# Designing a minibinder for a bacterial pyrophosphokinase

The target is 2-amino-4-hydroxy-6-hydroxymethyldihydropteridine pyrophosphokinase from Alphaproteobacteria.

Target sequence: MILIAAGSNLHFCGLDSQDIVLRAFHALSRMSHLKIVSSLYETPAWPDPADPPFVNAAAAIETDMRPEALLAALHAIEAGFGRRRSERNAPRTLDLDLLAYHDIVQGEDEQGLVLPHPRLANRAFVLAPLAEIAPDWRHPVTGETAEALLAGADAAGVRKIT

Starting binder: MDEIKEKRKNGETPTLTKSEYKEVVKELEEEGGEAIFDSDNPSLPVLLMYTDEDGNYKFVAVVVVEDQ

All structures here, and all verdicts on whether a swap helps or hurts binding, come from computation rather than measurement.

## Along the target's helices

What happens with the binder swaps E34Y and N41H, where E34 forms a salt bridge with the target's R30 and N41 has no lasting contact? Computed binding goes down, so the starting design remains the incumbent, the best so far. The model cannot place the variant reliably. Losing the charge pair is a plausible cause, though N41H may contribute.

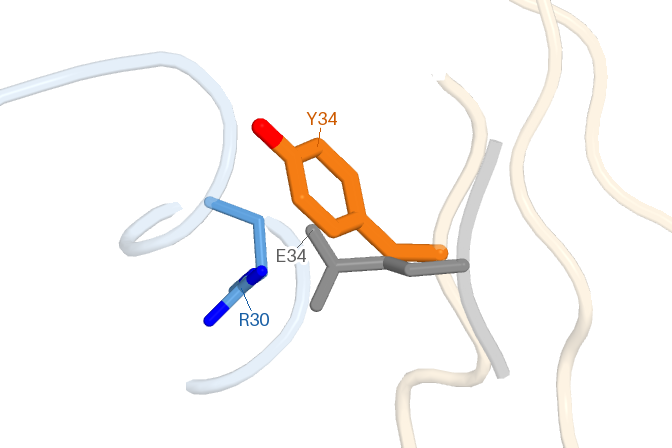
E34Y beside the target's R30, with the old side chain in gray, the new one in orange and target residues in blue. These views use one predicted model apiece and draw its polar contacts as dashes; the discussion ignores those that don't recur across predictions.

How about F59Y, on a binder strand, where phenylalanine nestles among the target's A27, M31, A76 and I77? The swap is predicted to be deleterious, and no dependable binding geometry emerges. Tyrosine adds only a hydroxyl, which suggests that this greasy pocket lacks either room or a hydrogen-bond partner for it.

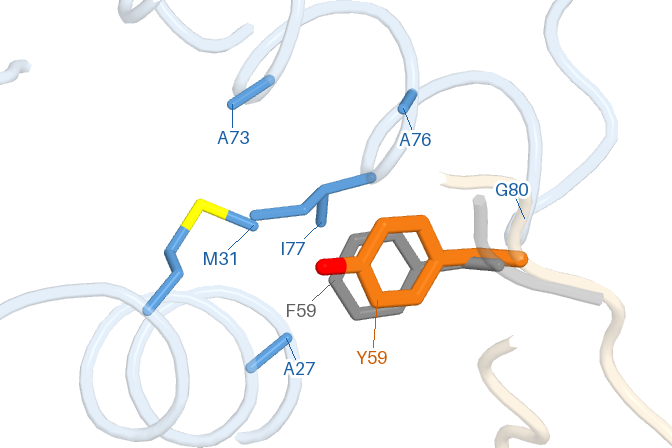
F59Y among the target's A27, M31, A73, A76, I77 and G80.

## The binder's loops and neighboring strands

The binder's T13 rests against the target's C13, while its helical V25 has no regular partner, so what do T13V and V25K do? The modelled interaction gets much stronger, and both swaps enter the new incumbent. V13 reaches the target's F12 as well as C13, and K25 makes no lasting contact. Elsewhere, binder F37 gains the target's R23 and H26, binder I36 loses H26 and A27, and binder E34 keeps only its salt bridge to R30. Replacing threonine's hydroxyl with a methyl probably suits the nonpolar target loop, although neither swap is tested alone.

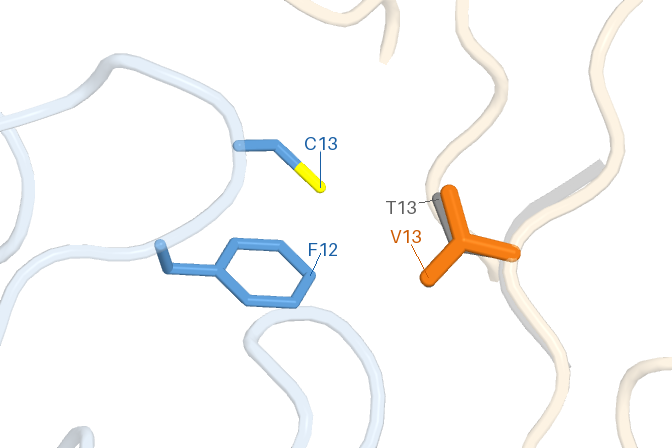
T13V next to the target's F12 and C13.

What follows from F37K and P45L, given that binder F37 lies against the target's R23 and H26, and binder P45 touches C13 and L15 and makes a backbone hydrogen bond to R23? This design is far less likely to bind, by the model, and its position on the target is uncertain. Lysine may be repelled by R23, and removing proline may loosen the binder's loop.

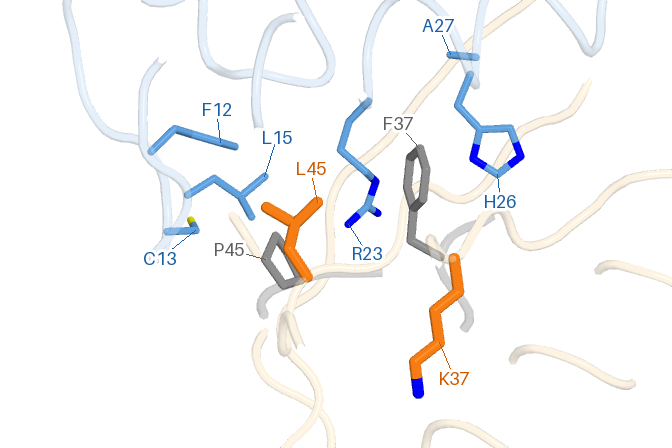
P45L and F37K with the target's F12, C13, L15, R23, H26 and A27.

Binder M49 leans on the target's R30, and binder K58 grazes A76, so how do M49Q and K58Q fare? Computed binding drops sharply, leaving no trustworthy arrangement to inspect. Glutamine may be a poor substitute for methionine against the hydrocarbon stretch of R30, but the two swaps cannot be separated.

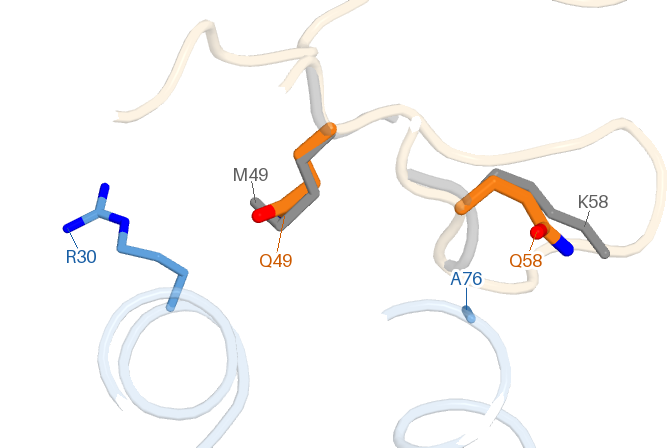
M49Q and K58Q near the target's R30 and A76.

What if E34W replaces the binder's salt-bridge partner for target R30, while S43F changes a loop serine that brushes target C13? The pair is predicted to be strongly deleterious, and the model finds no convincing fit. Again an aromatic ring displaces the charge at position 34, though added bulk in the loop could also be responsible.

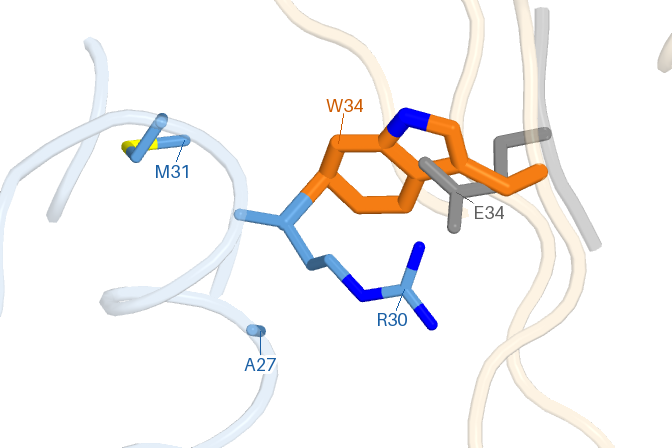
E34W alongside the target's A27, R30 and M31.

How does the binder respond to M49D and F59S, which change its methionine against target R30 and its phenylalanine in the A27, M31, A76 and I77 pocket? The modelled interaction gets much weaker, with no clear placement. Serine would leave the pocket largely empty, and aspartate lacks methionine's nonpolar reach, so both could cost buried surface.

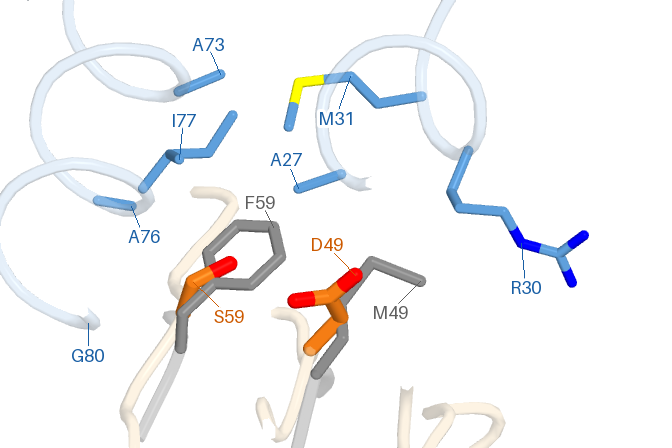
F59S and M49D with target residues including A27, R30, M31, A76 and I77.

## The rim and the pocket

Neither D40 nor V63 of the binder holds a consistent target contact, so what comes of D40E and V63L? Computed binding goes up, and the incumbent now carries both. E40 forms a salt bridge with the target's R23, while L63 just reaches C13. Each side chain grows by one carbon, which may bring the target within range, and either could account for the gain.

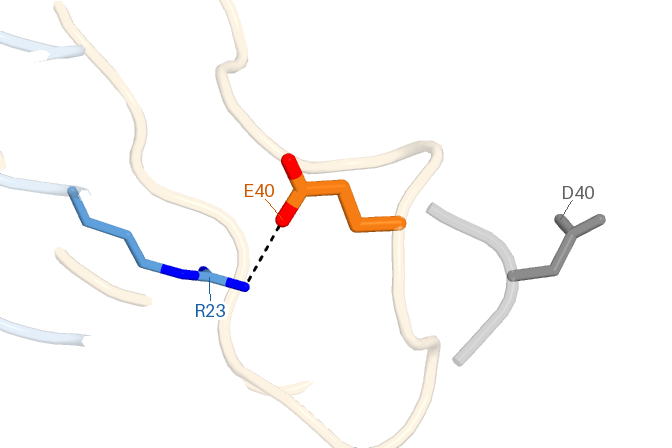
D40E and the target's R23, with the old binder laid onto the new pose.

With binder L63 only skimming the target's C13, what does L63F do? The design is less likely to bind, by the model, even though F63 makes fuller contact with C13. The contacts do not explain the loss. Perhaps a rigid ring fits this edge less comfortably than leucine.

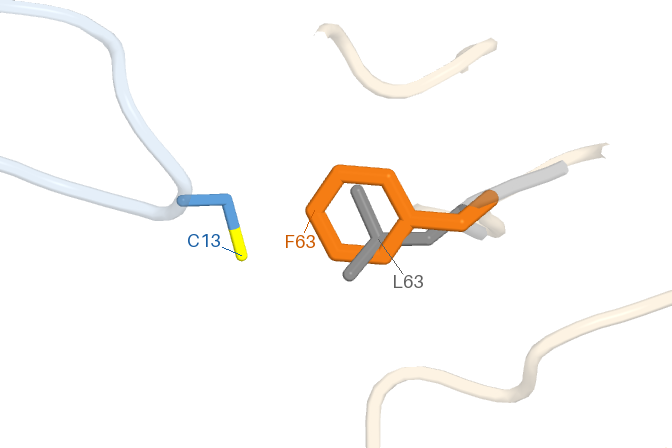
L63F beside the target's C13.

What about pairing G11S, at a binder glycine that lightly touches target R84, with F59Y in the pocket around target M31 and I77? The combination is predicted to be highly deleterious, and the binding geometry is unresolved. F59Y already hurts on its own in the starting design, and serine may additionally restrict a loop shape that glycine allows.

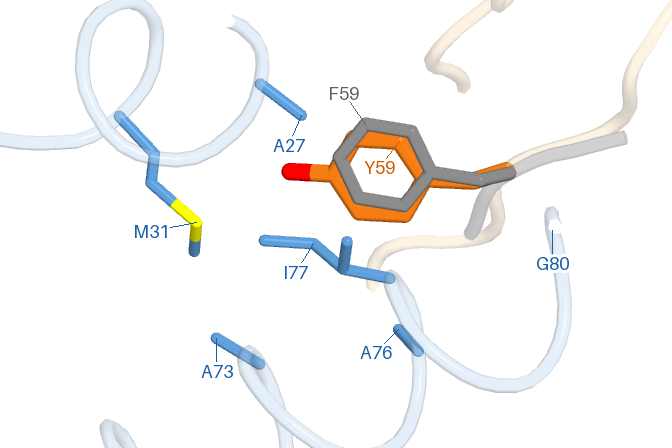
F59Y surrounded by the target's A27, M31, A73, A76, I77 and G80.

And F59W alone, giving the binder a larger ring where phenylalanine meets the target's A27, M31, A76 and I77? Computed binding falls steeply, and the model cannot settle on a complex. Tryptophan is also largely hydrophobic, so the pocket seems to select for size and shape too.

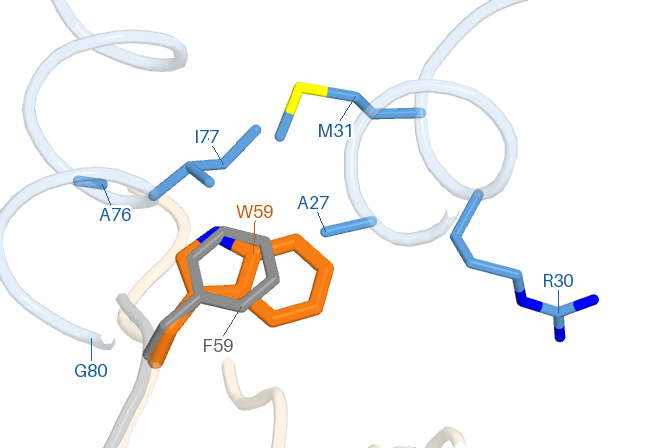
F59W among the target's A27, R30, M31, A76, I77 and G80.

## Where the binder's sheet meets the target

Binder I36 sits against the target's R30, so what is the effect of I36L? The swap is predicted to be beneficial and joins the incumbent. L36 keeps R30 and adds the target's A27. The two side chains are isomers, so moving the branch one carbon outward probably gives a better fit against this helix.

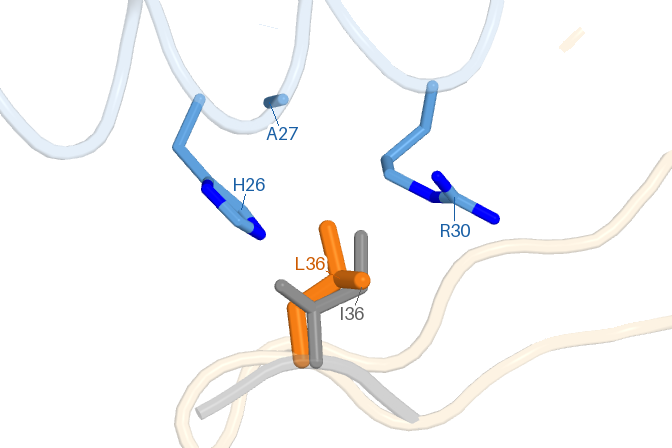
I36L with the target's H26, A27 and R30.

What happens when A61I enlarges the binder alanine that touches the target's F12? The modelled interaction gets far weaker. I61 contacts the target's F12, C13 and F81, but binder L44 loses G14 and L15, and a backbone hydrogen bond that binder N10 makes to target R84 in the incumbent disappears. The extra bulk may act as a wedge, gaining local contacts while lifting its surroundings away.

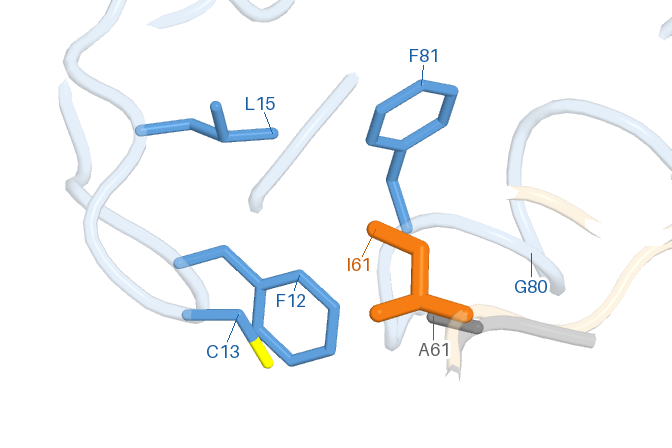
A61I near the target's F12, C13, L15, G80 and F81.

Binder V13 covers the target's F12 and C13, and binder F37 covers R23 and H26, so where do V13T and F37I lead? This design is much less likely to bind, by the model. T13 retains only C13, and I37 has no lasting partner. Binder E34 settles closer against target R30, but the N10 bond to target R84 is lost. Both swaps give up contact surface, so they probably share the blame.

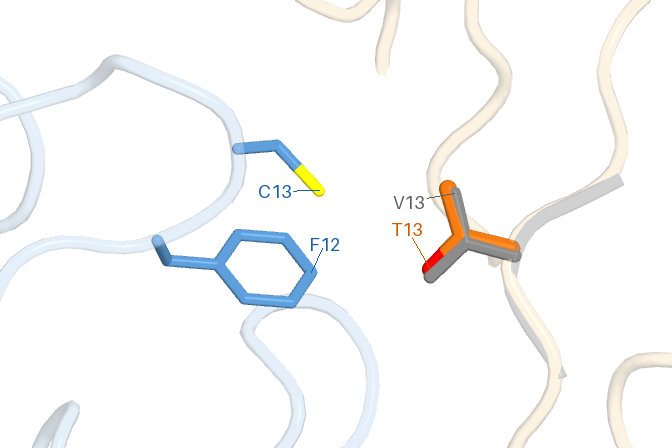
V13T next to the target's F12 and C13.

What does M49E do at a binder methionine that now touches both R30 and M31 of the target? Computed binding goes down a long way. E49 stays against R30 and forms a salt bridge with it, yet loses M31. Binder L36 also loses target A27, and binder N10 its bond to R84. A new charge pair apparently cannot repay the lost nonpolar contact and the cost of taking glutamate partly out of water.

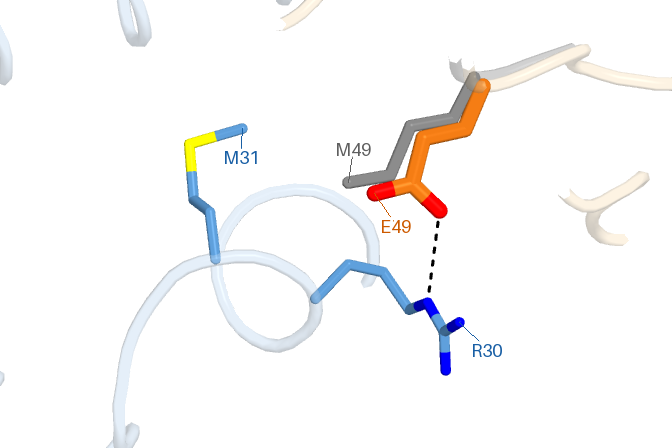
M49E beside the target's R30 and M31.

How do V60A and L63V play out, when binder V60 has no regular target partner and binder L63 only grazes target C13? The pair is predicted to be deleterious. Neither new residue keeps a contact with the target. Leucine's reach may matter, or alanine, which favors strands less than valine does, may destabilize the binder's sheet.

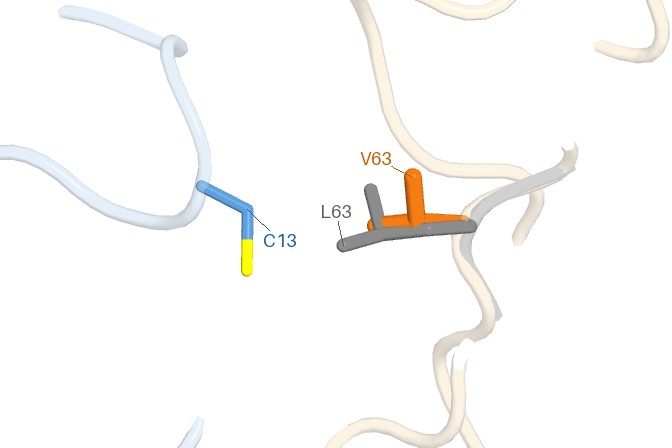
L63V and the target's C13.

## Around the target's A27 and M31

What results from F37M with F59W, changing the binder's rings against target R23 and H26 and in the pocket around M31? The modelled interaction weakens greatly, and no reliable complex emerges. F59W's earlier showing could be enough to explain this, so little can be concluded about methionine at 37.

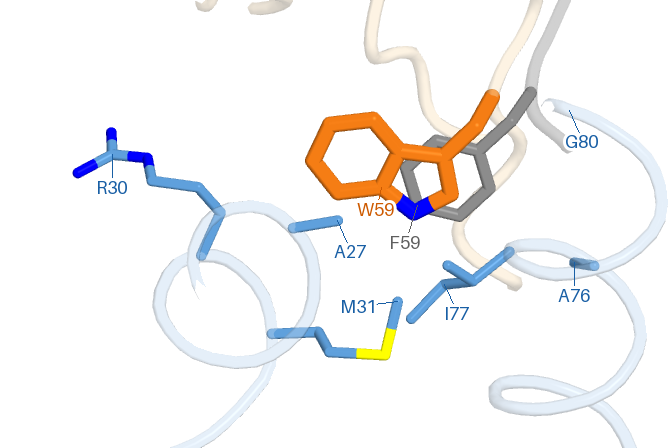
F59W with the target's A27, R30, M31, A76, I77 and G80.

Binder L36 touches the target's A27 and R30, and binder Y57 touches M31, so what about L36P and Y57R? The design is far less likely to bind, by the model, which leaves its placement in doubt. Proline can disrupt a strand's hydrogen bonding, while arginine would bring positive charge to a nonpolar contact near the target's R30.

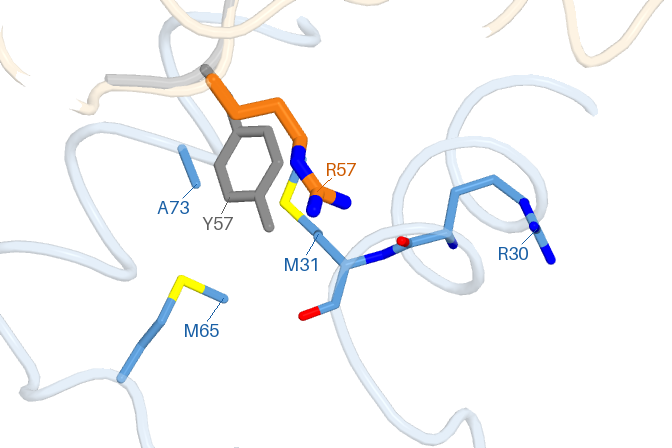
Y57R near the target's R30, M31, M65 and A73, with the variant laid onto the earlier design's pose.

What do F59I and L63Y do, where binder F59 meets the target's A27, M31, A76 and I77 and binder L63 brushes C13? Computed binding drops heavily. I59 stays in the pocket but trades target A27 for G80, and Y63 rests against C13. Binder Y57 gains target M65, while binder P45 loses its hydrogen bond to R23 and binder L47 loses G80. Isoleucine may seat the sheet differently, though the earlier L63F result makes a ring at 63 suspect too.

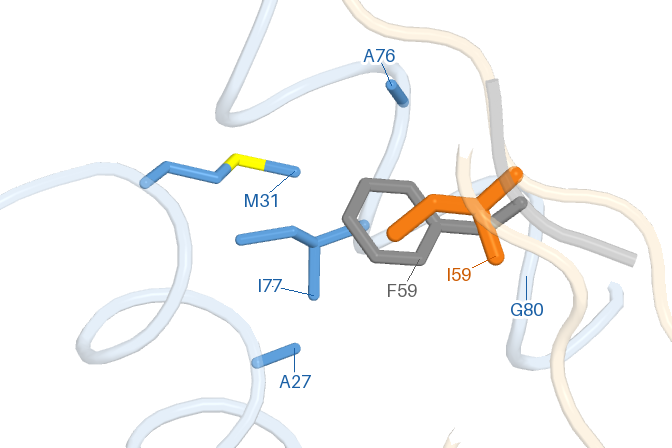
F59I among the target's A27, M31, A76, I77 and G80.

## What this target wants

The best design carries T13V, V25K, I36L, D40E and V63L. Its interface is modelled with confidence, and its predicted binding is far better than that of the start.

Final binder: MDEIKEKRKNGEVPTLTKSEYKEVKKELEEEGGEALFDSENPSLPVLLMYTDEDGNYKFVAVLVVEDQ

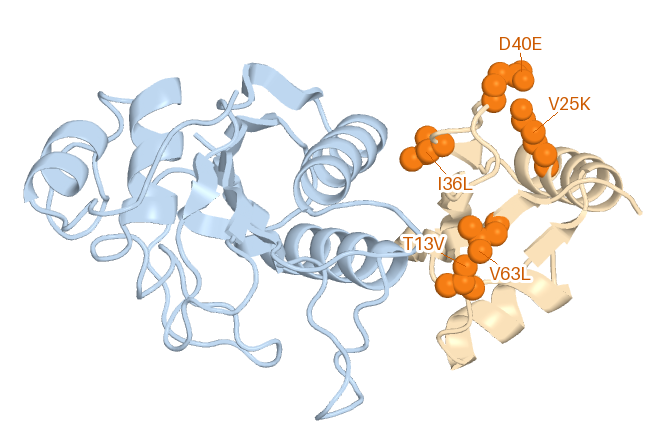
The final complex, with the target in pale blue, the binder in pale orange and side chains that differ from the start as orange spheres.

The predictions favor a closely fitted, mostly nonpolar face. Phenylalanine is preferred at binder position 59, in the pocket formed by the target's A27, M31, A76 and I77. Around it, the model favors leucine at 36 against target A27 and R30, and methionine at 49 against R30 and M31. Binder Y57 also covers M31, and binder L47, never varied, covers G80 and F81.

At the target's loop from F12 to L15, the favored binder has a small alanine at 61, a nonpolar valine at 13, and L44 and P45, with a medium-sized leucine at 63 on the edge. Nearby, its aromatic F37 lies against target R23 and H26. Polar links run from binder E34 to target R30 by a salt bridge, and from binder P45 to R23 and N10 to R84 by backbone hydrogen bonds. The bridge from binder E40 to R23 is less certain, since it is not among the final design's contacts.

The predictions argue most directly against tyrosine or tryptophan at binder position 59, added bulk at 61, negative charge at 49 and a ring at 63. Paired swaps also caution against replacing E34, F37, P45 or Y57, or putting proline at 36. By the model, an extra contact is no guarantee of improvement, especially when it costs others across the interface.